Minibinder against Macrostomum lignano profilin: mutant notes

The target is profilin from the flatworm Macrostomum lignano, possibly one domain of the full protein.

Target sequence: MSEPSDWRRKRWQEWLKINICSEREDIVASVVSRRAPRPAPVLWGSTADPDSTPTESELRAILFAFLDPHEAYSAGLSLHGRRYRLLRAEPGLLFGRCVADDDYLYCLMAVNSALLVSFSTLEMAPYCEAVVQRAACYLHENSY

Starting binder, 91 residues: NVQELEDKYLKELLKIAKKYPKDLEKAEKEMKKVMKKAEKEMKKIAEENPELADELEDAKESLLSIMNYMLNKIKQALETGGKPSYLSYYN

Co-folded model of the target and the binder:
Amino acid sequence: MSEPSDWRRKRWQEWLKINICSEREDIVASVVSRRAPRPAPVLWGSTADPDSTPTESELRAILFAFLDPHEAYSAGLSLHGRRYRLLRAEPGLLFGRCVADDDYLYCLMAVNSALLVSFSTLEMAPYCEAVVQRAACYLHENSY
Amino acid sequence: NVQELEDKYLKELLKIAKKYPKDLEKAEKEMKKVMKKAEKEMKKIAEENPELADELEDAKESLLSIMNYMLNKIKQALETGGKPSYLSYYN
């Protein structure tokens, strides 16, 4: 019976809905383990439907982009099978735009043990970045 | 904090990749030294803190994954005729 792990995933989903999505359907968020052990990254929780996790290859490229974004700027990043152009990289932050749809953006925040992932429209991007940054601070302060 | 330890060694691996962007053999040799040091430190911490053993093993596997990713990028740059990789434009 896997109710404890299922319960934790539901708690993360609820936390994301409140703290990043603000109950909005046009903002989607997830929390993924920063560790990329074989065979796949660990999804802590997501507001996406269906739930999805970056592939191990996608996670490796993302983590490397936090260390050195040069290749990501030139080649882009893949996330859930979609291609994104990297627009900005700062310590612990990657911000990009979908290649196929210029109105869709991602914001990635690296925290201690986790990666916060958020998607929104271009219109919501400043709001989404702000709430993801506040959420990352909360996780850091609580030893995640 | 296991993540802080992992990040420390990831930064060391990145410095090596930037220092030897065209010398795969030397980059691999130096990175393996860093991994040996990381593994030794993680083993010591796991012996003193058994509850962290799984997390430390995951961190070790993550470091290996990123190291192999970096080495593959150096190899690909060399196979395209030895032109500077994107690393050389930003270092």

The binding calls on this page come from computed interfaces, not from measured affinities, and the structures are models too.

The first mutant carried E6Q, on the binder's first helix. The swap was predicted to hurt binding relative to the baseline, meaning the best design so far. In the baseline, E6 formed a salt bridge with target R35. Glutamine is about the same size as glutamate but has no charge, so the likely cost was the ionic attraction to the arginine. The model gave no reliable placement for Q6, so its new contacts are unknown. The baseline kept E6.

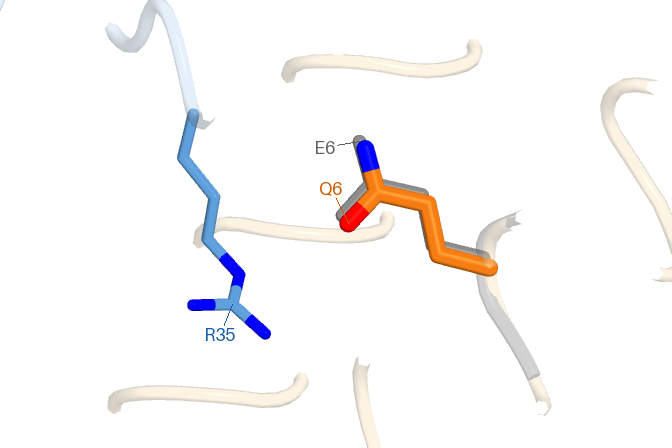
Close-up of E6Q laid onto the earlier design's pose, with the old side chain in gray, the new one in orange and target R35 in blue. Only one of the repeated predictions is pictured each time, with dashes for its possible hydrogen bonds; the discussion ignores those that don't recur across predictions.

The second mutant was D58E, on the binder's third helix. It was predicted to bind the target less avidly than the baseline. D58 had only a marginal contact with target R35, and E58 could not be placed with confidence. The swap keeps the negative charge and lengthens the side chain slightly, so charge alone doesn't account for the result, and the contacts don't explain it. D58 stayed.

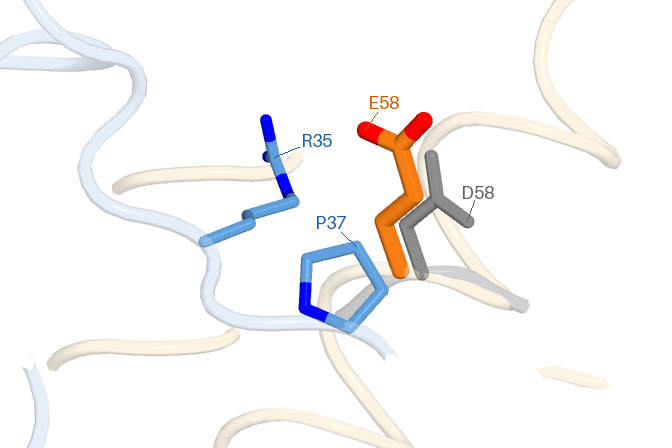
Close-up of D58E laid onto the earlier design's pose, with target R35 and P37.

Next came L14I, on the first helix. Modelled binding to the target was impaired. L14 had been lying against target F64, L67 and D68, a mostly greasy patch. Isoleucine is just as hydrophobic but branches closer to the backbone, so a poorer fit of shape is a reasonable inference. The pose of I14 was too uncertain to show which contacts survived. The baseline kept L14.

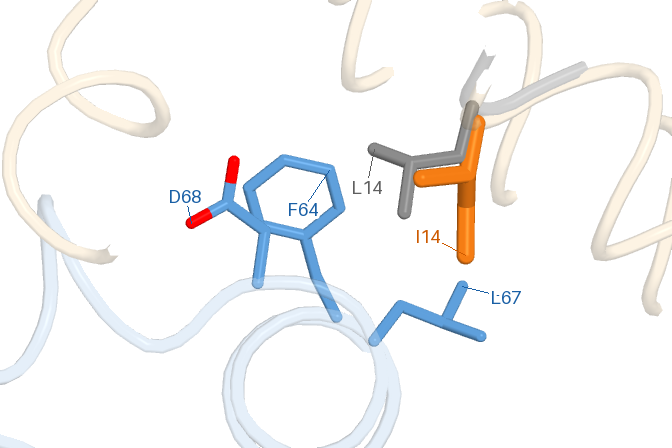
Close-up of L14I laid onto the earlier design's pose, with target F64, L67 and D68.

The next mutant combined N1V/K18W, one swap at the start of the chain and one on the first helix. The pair was predicted to hurt binding. Beforehand, N1 grazed target N112 and K18 grazed target D68, both weakly. Losing lysine's positive charge near an aspartate may have contributed, but the swaps were made together and neither residue was confidently placed afterwards, so the blame can't be divided. Neither was carried forward.

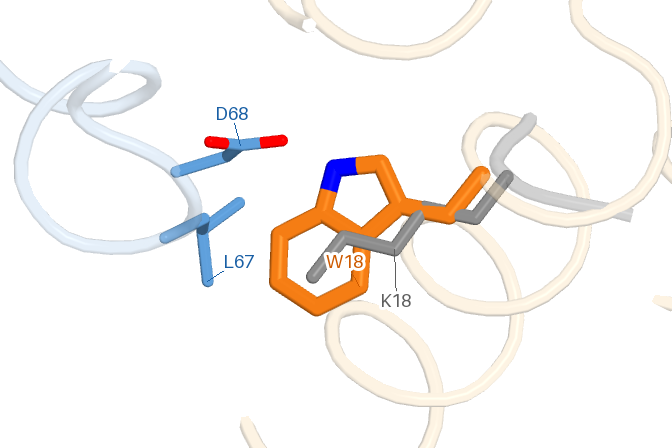
Close-up of K18W laid onto the earlier design's pose, with target L67 and D68.

Y69F/L87V paired a swap on the third helix with one in the C-terminal loop. This mutant was predicted to bind more avidly than the baseline. F69 kept the old contacts of Y69, with target R60 and F64. L87 had only brushed target D68, whereas V87 sat against F64, E71 and A72. The whole pose shifted as well: K11 reached target L67, K18 formed a salt bridge with D68, and S85 hydrogen-bonded to E71, while K73 lost its salt bridge with E71. The fuller loop contact probably helped, but the two swaps weren't separated. Both joined the baseline.

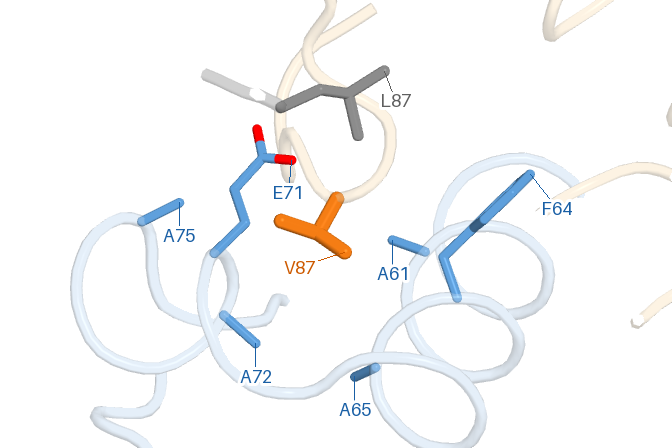
Close-up of L87V, the old binder laid onto the new pose, with target A61, F64, A65, E71, A72 and A75.

V87Q returned to that loop position. Modelled binding improved over the new baseline. V87 had made only packing contacts, with target F64, E71 and A72. Q87 gave up the F64 contact but packed against A61, E71, A72 and A75, its side chain hydrogen-bonded to the backbone of A61, and its own backbone hydrogen-bonded to E71. I66 also gained contact with F64. A longer, polar side chain that can both pack and hydrogen-bond likely suits this spot, where small alanines lie beside a glutamate. Q87 was carried forward.

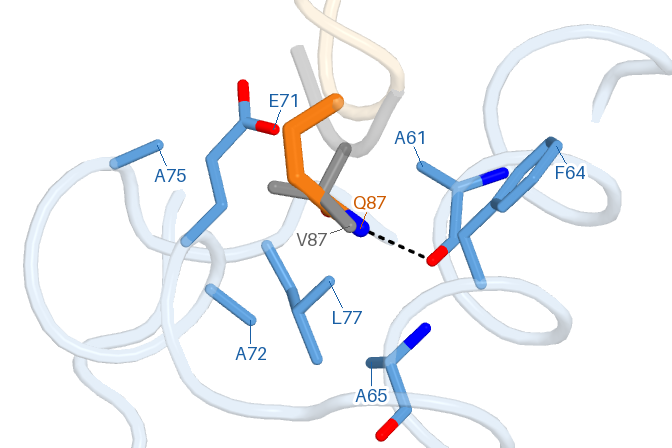
Close-up of V87Q, with target A61, F64, A65, E71, A72, A75 and L77.

E6D went back to the first helix. The swap was predicted to hurt binding by a large margin. E6 had packed against target R35 and formed a salt bridge with it, and D6 hardly reached that arginine. Aspartate has the same charge on a shorter side chain, so reach is the probable problem. Contacts also changed elsewhere: Y90 gained target S78, while Q3 lost S113 and I66 lost R60. The baseline kept E6.

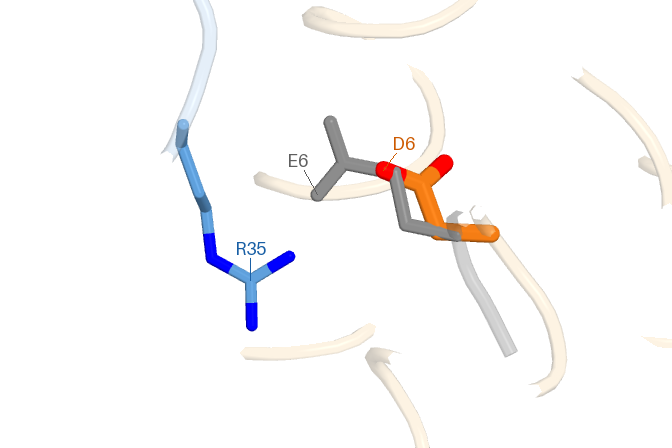
Close-up of E6D, with target R35.

Q3N sat near the start of the same helix. This mutant was predicted to bind less avidly than the baseline. Q3 had packed on target R34, N112 and S113 and hydrogen-bonded to R35. N3 kept the bond to R35 and added hydrogen bonds to N112 and, through its side chain, to the N112 backbone, but its packing shrank to N112 alone. I66 also lost R60. Asparagine is shorter than glutamine, and the lost packing may have outweighed the extra hydrogen bonds. Q3 stayed.

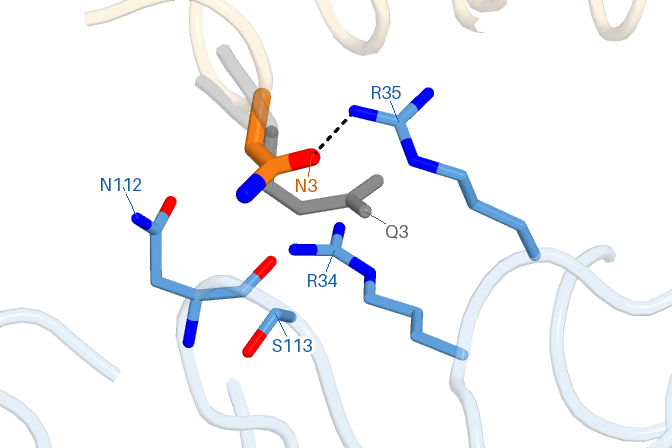
Close-up of Q3N, with target R34, R35, N112 and S113.

D7N/Q87M changed the first helix and the C-terminal loop together. Modelled binding was impaired, and badly. D7 had held a salt bridge with target R34, while Q87 had its packing on A61, E71, A72 and A75 plus hydrogen bonds to the A61 backbone and to E71. Asparagine has no charge to offer the arginine, and methionine's side chain is a poor hydrogen-bonding partner, so either swap could be at fault. Neither new residue had a dependable placement. Both were dropped.

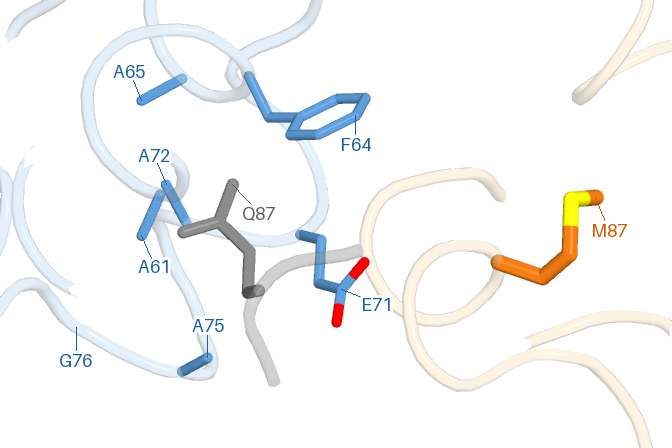
Close-up of Q87M laid onto the earlier design's pose, with target A61, F64, A65, E71, A72, A75 and G76.

I66L was a swap between two greasy residues on the third helix. It was predicted to help binding. I66 had packed against target A36, R60 and F64, and L66 kept R60 and F64 but not A36. The contact list therefore got shorter while the prediction got better, which the contacts don't explain. Leucine and isoleucine are equally large, so a subtler difference in fit is possible. L66 became part of the baseline.

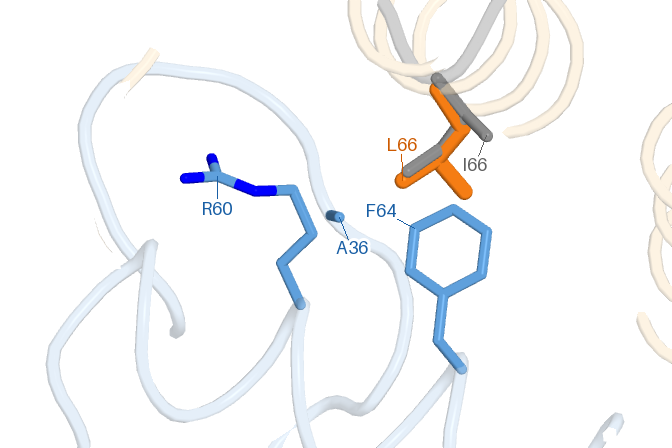
Close-up of I66L, with target A36, R60 and F64.

D7L/Y89E again combined the first helix with the C-terminal loop. The mutant was predicted to bind less avidly than the baseline. L7 still packed on target R34 but could not form the salt bridge D7 had made. Y89 had packed on S57, E58, A61 and S78 and hydrogen-bonded to the S78 backbone, and E89 held no lasting contact. Q3 also lost its packing on R34 and its hydrogen bond to R35. Glutamate would place a negative charge close to target E58, a plausible penalty, but the two swaps can't be told apart. D7 and Y89 stayed.

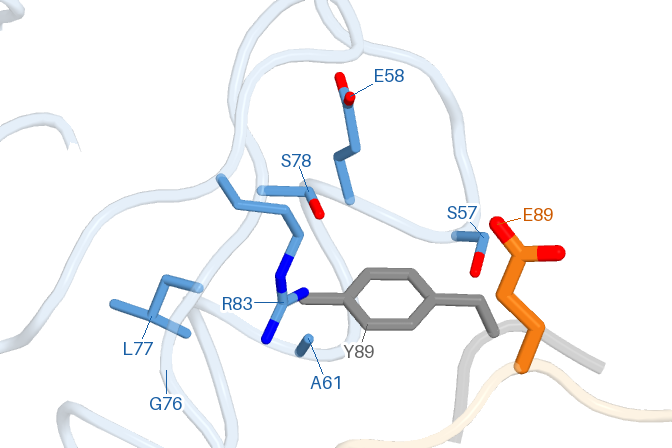
Close-up of Y89E, with target S57, E58, A61, G76, L77, S78 and R83.

Y86W exchanged one aromatic residue for another in the C-terminal loop. Modelled binding was strongly impaired. Y86 had packed on target F64, and its backbone had hydrogen-bonded to E71. Tryptophan is also aromatic but bulkier, so it may not have fitted the space the tyrosine used. W86 had no trustworthy pose, which leaves that unconfirmed. The baseline kept Y86.

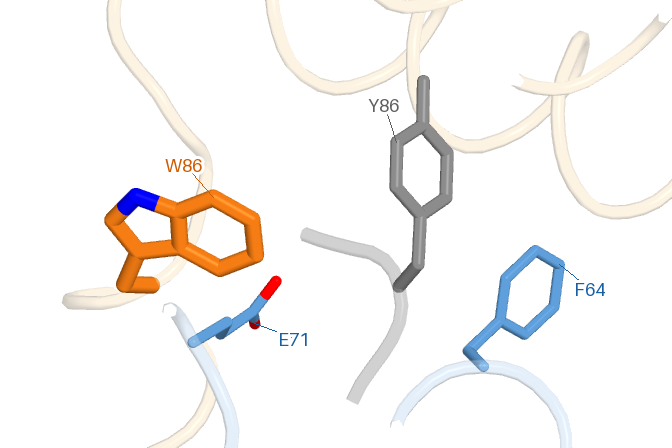
Close-up of Y86W laid onto the earlier design's pose, with target F64 and E71.

L66R/S85G joined a third-helix swap to one in the C-terminal loop. The pair was predicted to hurt binding severely. L66 had packed against target R60 and F64, and S85 had hydrogen-bonded to E71. Arginine would bring a positive charge next to R60, and glycine has no side chain to hydrogen-bond with, so both changes look unfavorable. The model settled on no clear position for either residue, and their shares can't be split. Neither was kept.

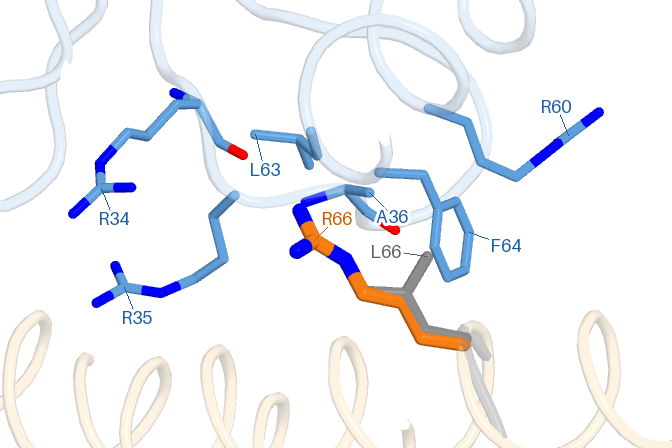
Close-up of L66R laid onto the earlier design's pose, with target R34, R35, A36, R60, L63 and F64.

M70T sat further along the third helix. This mutant was predicted to bind far less avidly than the baseline. M70 had a single listed contact, packing on target F64. Threonine is shorter and more polar, so it probably gives the phenylalanine less greasy surface to rest on. T70 itself was not placed with confidence. M70 stayed.

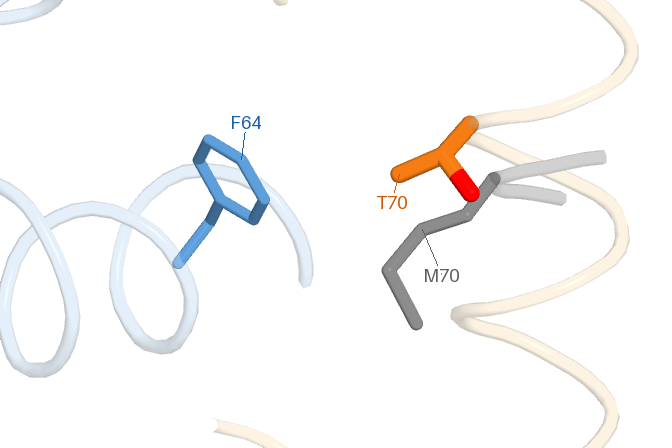
Close-up of M70T, with target F64.

Q87S tested the C-terminal loop position again, this time alone. Modelled binding was impaired. S87 kept its backbone hydrogen bond to target E71 and its packing on E71 and A72, but lost the packing on A61 and A75 and the side-chain hydrogen bond to the A61 backbone. Nearby Y89 lost its packing on A61 and its bond to the S78 backbone. Serine is probably too short to cover the ground glutamine did. Q87 stayed.

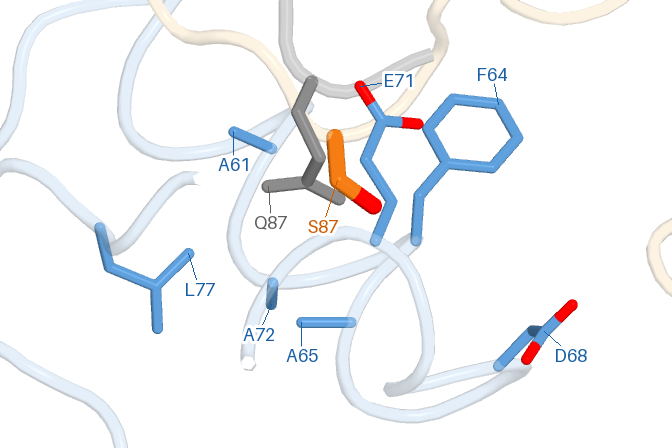
Close-up of Q87S, with target A61, F64, A65, D68, E71, A72 and L77.

D7A tested the first-helix aspartate alone. The swap was predicted to hurt binding by a wide margin. D7's salt bridge with target R34 disappeared, and A7 made no steady contact. Q3 also lost its packing on R34 and its hydrogen bond to R35. Alanine has neither the charge nor the length to engage an arginine, which is the likely reason. The baseline kept D7.

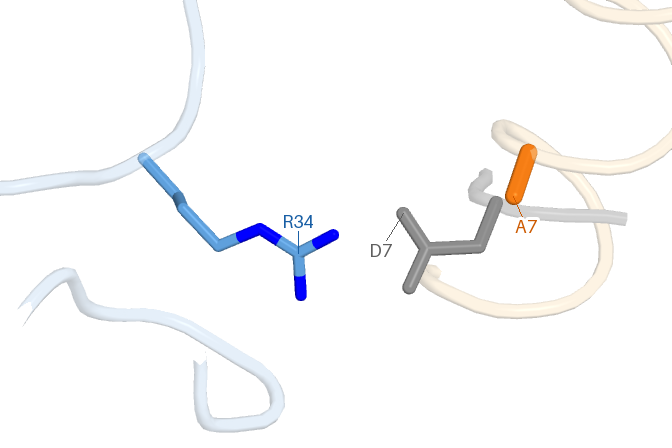
Close-up of D7A, with target R34.

S65Y placed a large aromatic residue on the third helix. It was predicted to bind more avidly than the baseline. S65 had only a glancing contact with target R38. Y65 packed on R38, E56 and R60 and hydrogen-bonded to E56 and R60. Around it, L66 gained A36, the backbone of S88 hydrogen-bonded to R60, and N91 hydrogen-bonded to R60 as well. Tyrosine's broad ring and polar hydroxyl probably suit this charged patch. Y65 was carried forward.

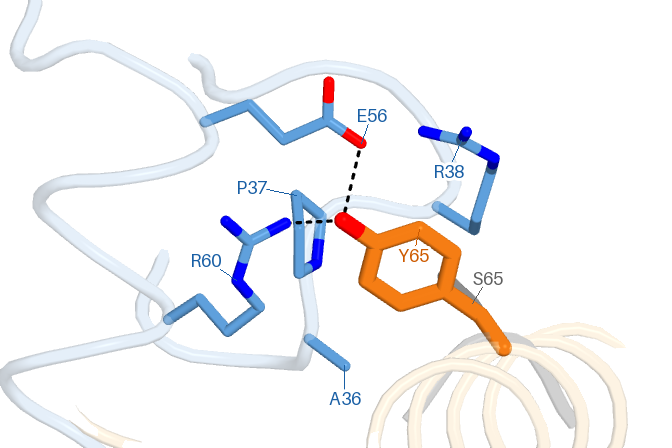
Close-up of S65Y, with target A36, P37, R38, E56 and R60.

F69Y restored the original tyrosine on the third helix. Modelled binding was impaired relative to the baseline. Both F69 and Y69 packed on target R60 and F64. Q87 gained A75 and Y89 gained packing and a hydrogen bond with E71, but S88 lost its backbone bond to R60, and Y89 lost S57 and E58. The added hydroxyl had no hydrogen bond of its own in the model, so it may simply have made a greasy contact more polar. F69 stayed.

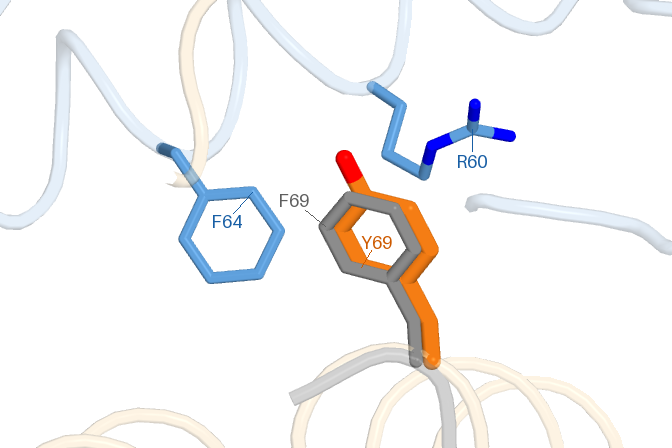
Close-up of F69Y, with target R60 and F64.

E61W replaced an acid with a large aromatic residue on the third helix. The swap was predicted to hurt binding greatly. E61 had formed a salt bridge with target R38 in the starting design, but it held no steady contact in the baseline by this point. W61 could not be placed reliably either, so the contacts don't explain the size of the drop. E61 stayed.

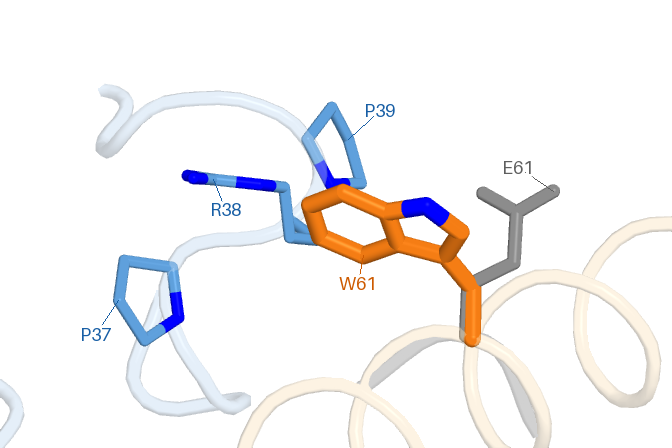
Close-up of E61W laid onto the earlier design's pose, with target P37, R38 and P39.

The best design overall was therefore the S65Y mutant, which differs from the starting binder by S65Y, I66L, Y69F and L87Q (reached through V87). It was predicted to bind far better than the start, with a confidently modelled interface.

Final binder sequence: NVQELEDKYLKELLKIAKKYPKDLEKAEKEMKKVMKKAEKEMKKIAEENPELADELEDAKESLLYLMNFMLNKIKQALETGGKPSYQSYYN

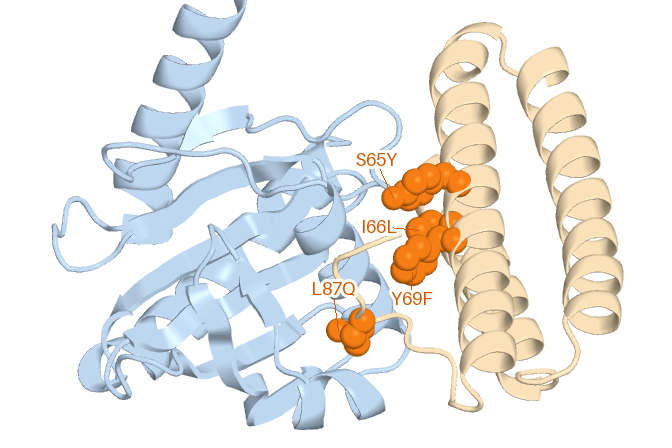
The whole final complex, with the target in pale blue, the binder in pale orange and the side chains that differ from the start as orange spheres.

The predictions favor a binder that covers target F64 with greasy and aromatic side chains: L14, L66, F69, M70 and Y86. These positions were sensitive to shape as well as hydrophobicity. Isoleucine at 14, tryptophan at 86 and threonine at 70 all scored worse, and phenylalanine was preferred to tyrosine at 69 when tested alone. Arginine at 66 is best avoided, though it was tried only alongside S85G.

The target's arginines call for matched partners. An acid at 7 is well supported: alanine alone was much worse, and asparagine and leucine failed in pairs. At position 6, glutamate was preferred to both glutamine and aspartate, although its contact with R35 is not among those listed for the final model. Y65 appears to serve R38, R60 and E56 by combining an aromatic surface with hydrogen bonding.

In the C-terminal loop, position 87 favors a side chain long enough to pack on E71 and A72 and polar enough to hydrogen-bond to the A61 backbone. Glutamine was preferred to valine and serine, and methionine fared badly in a pair. Y89 and S85 are sensible to keep for their contacts, but neither was tested alone. The same caution applies to K18, which faces D68. Q3 is better left as glutamine than shortened to asparagine, and D58 and E61 are best left alone, even though their contacts don't show why.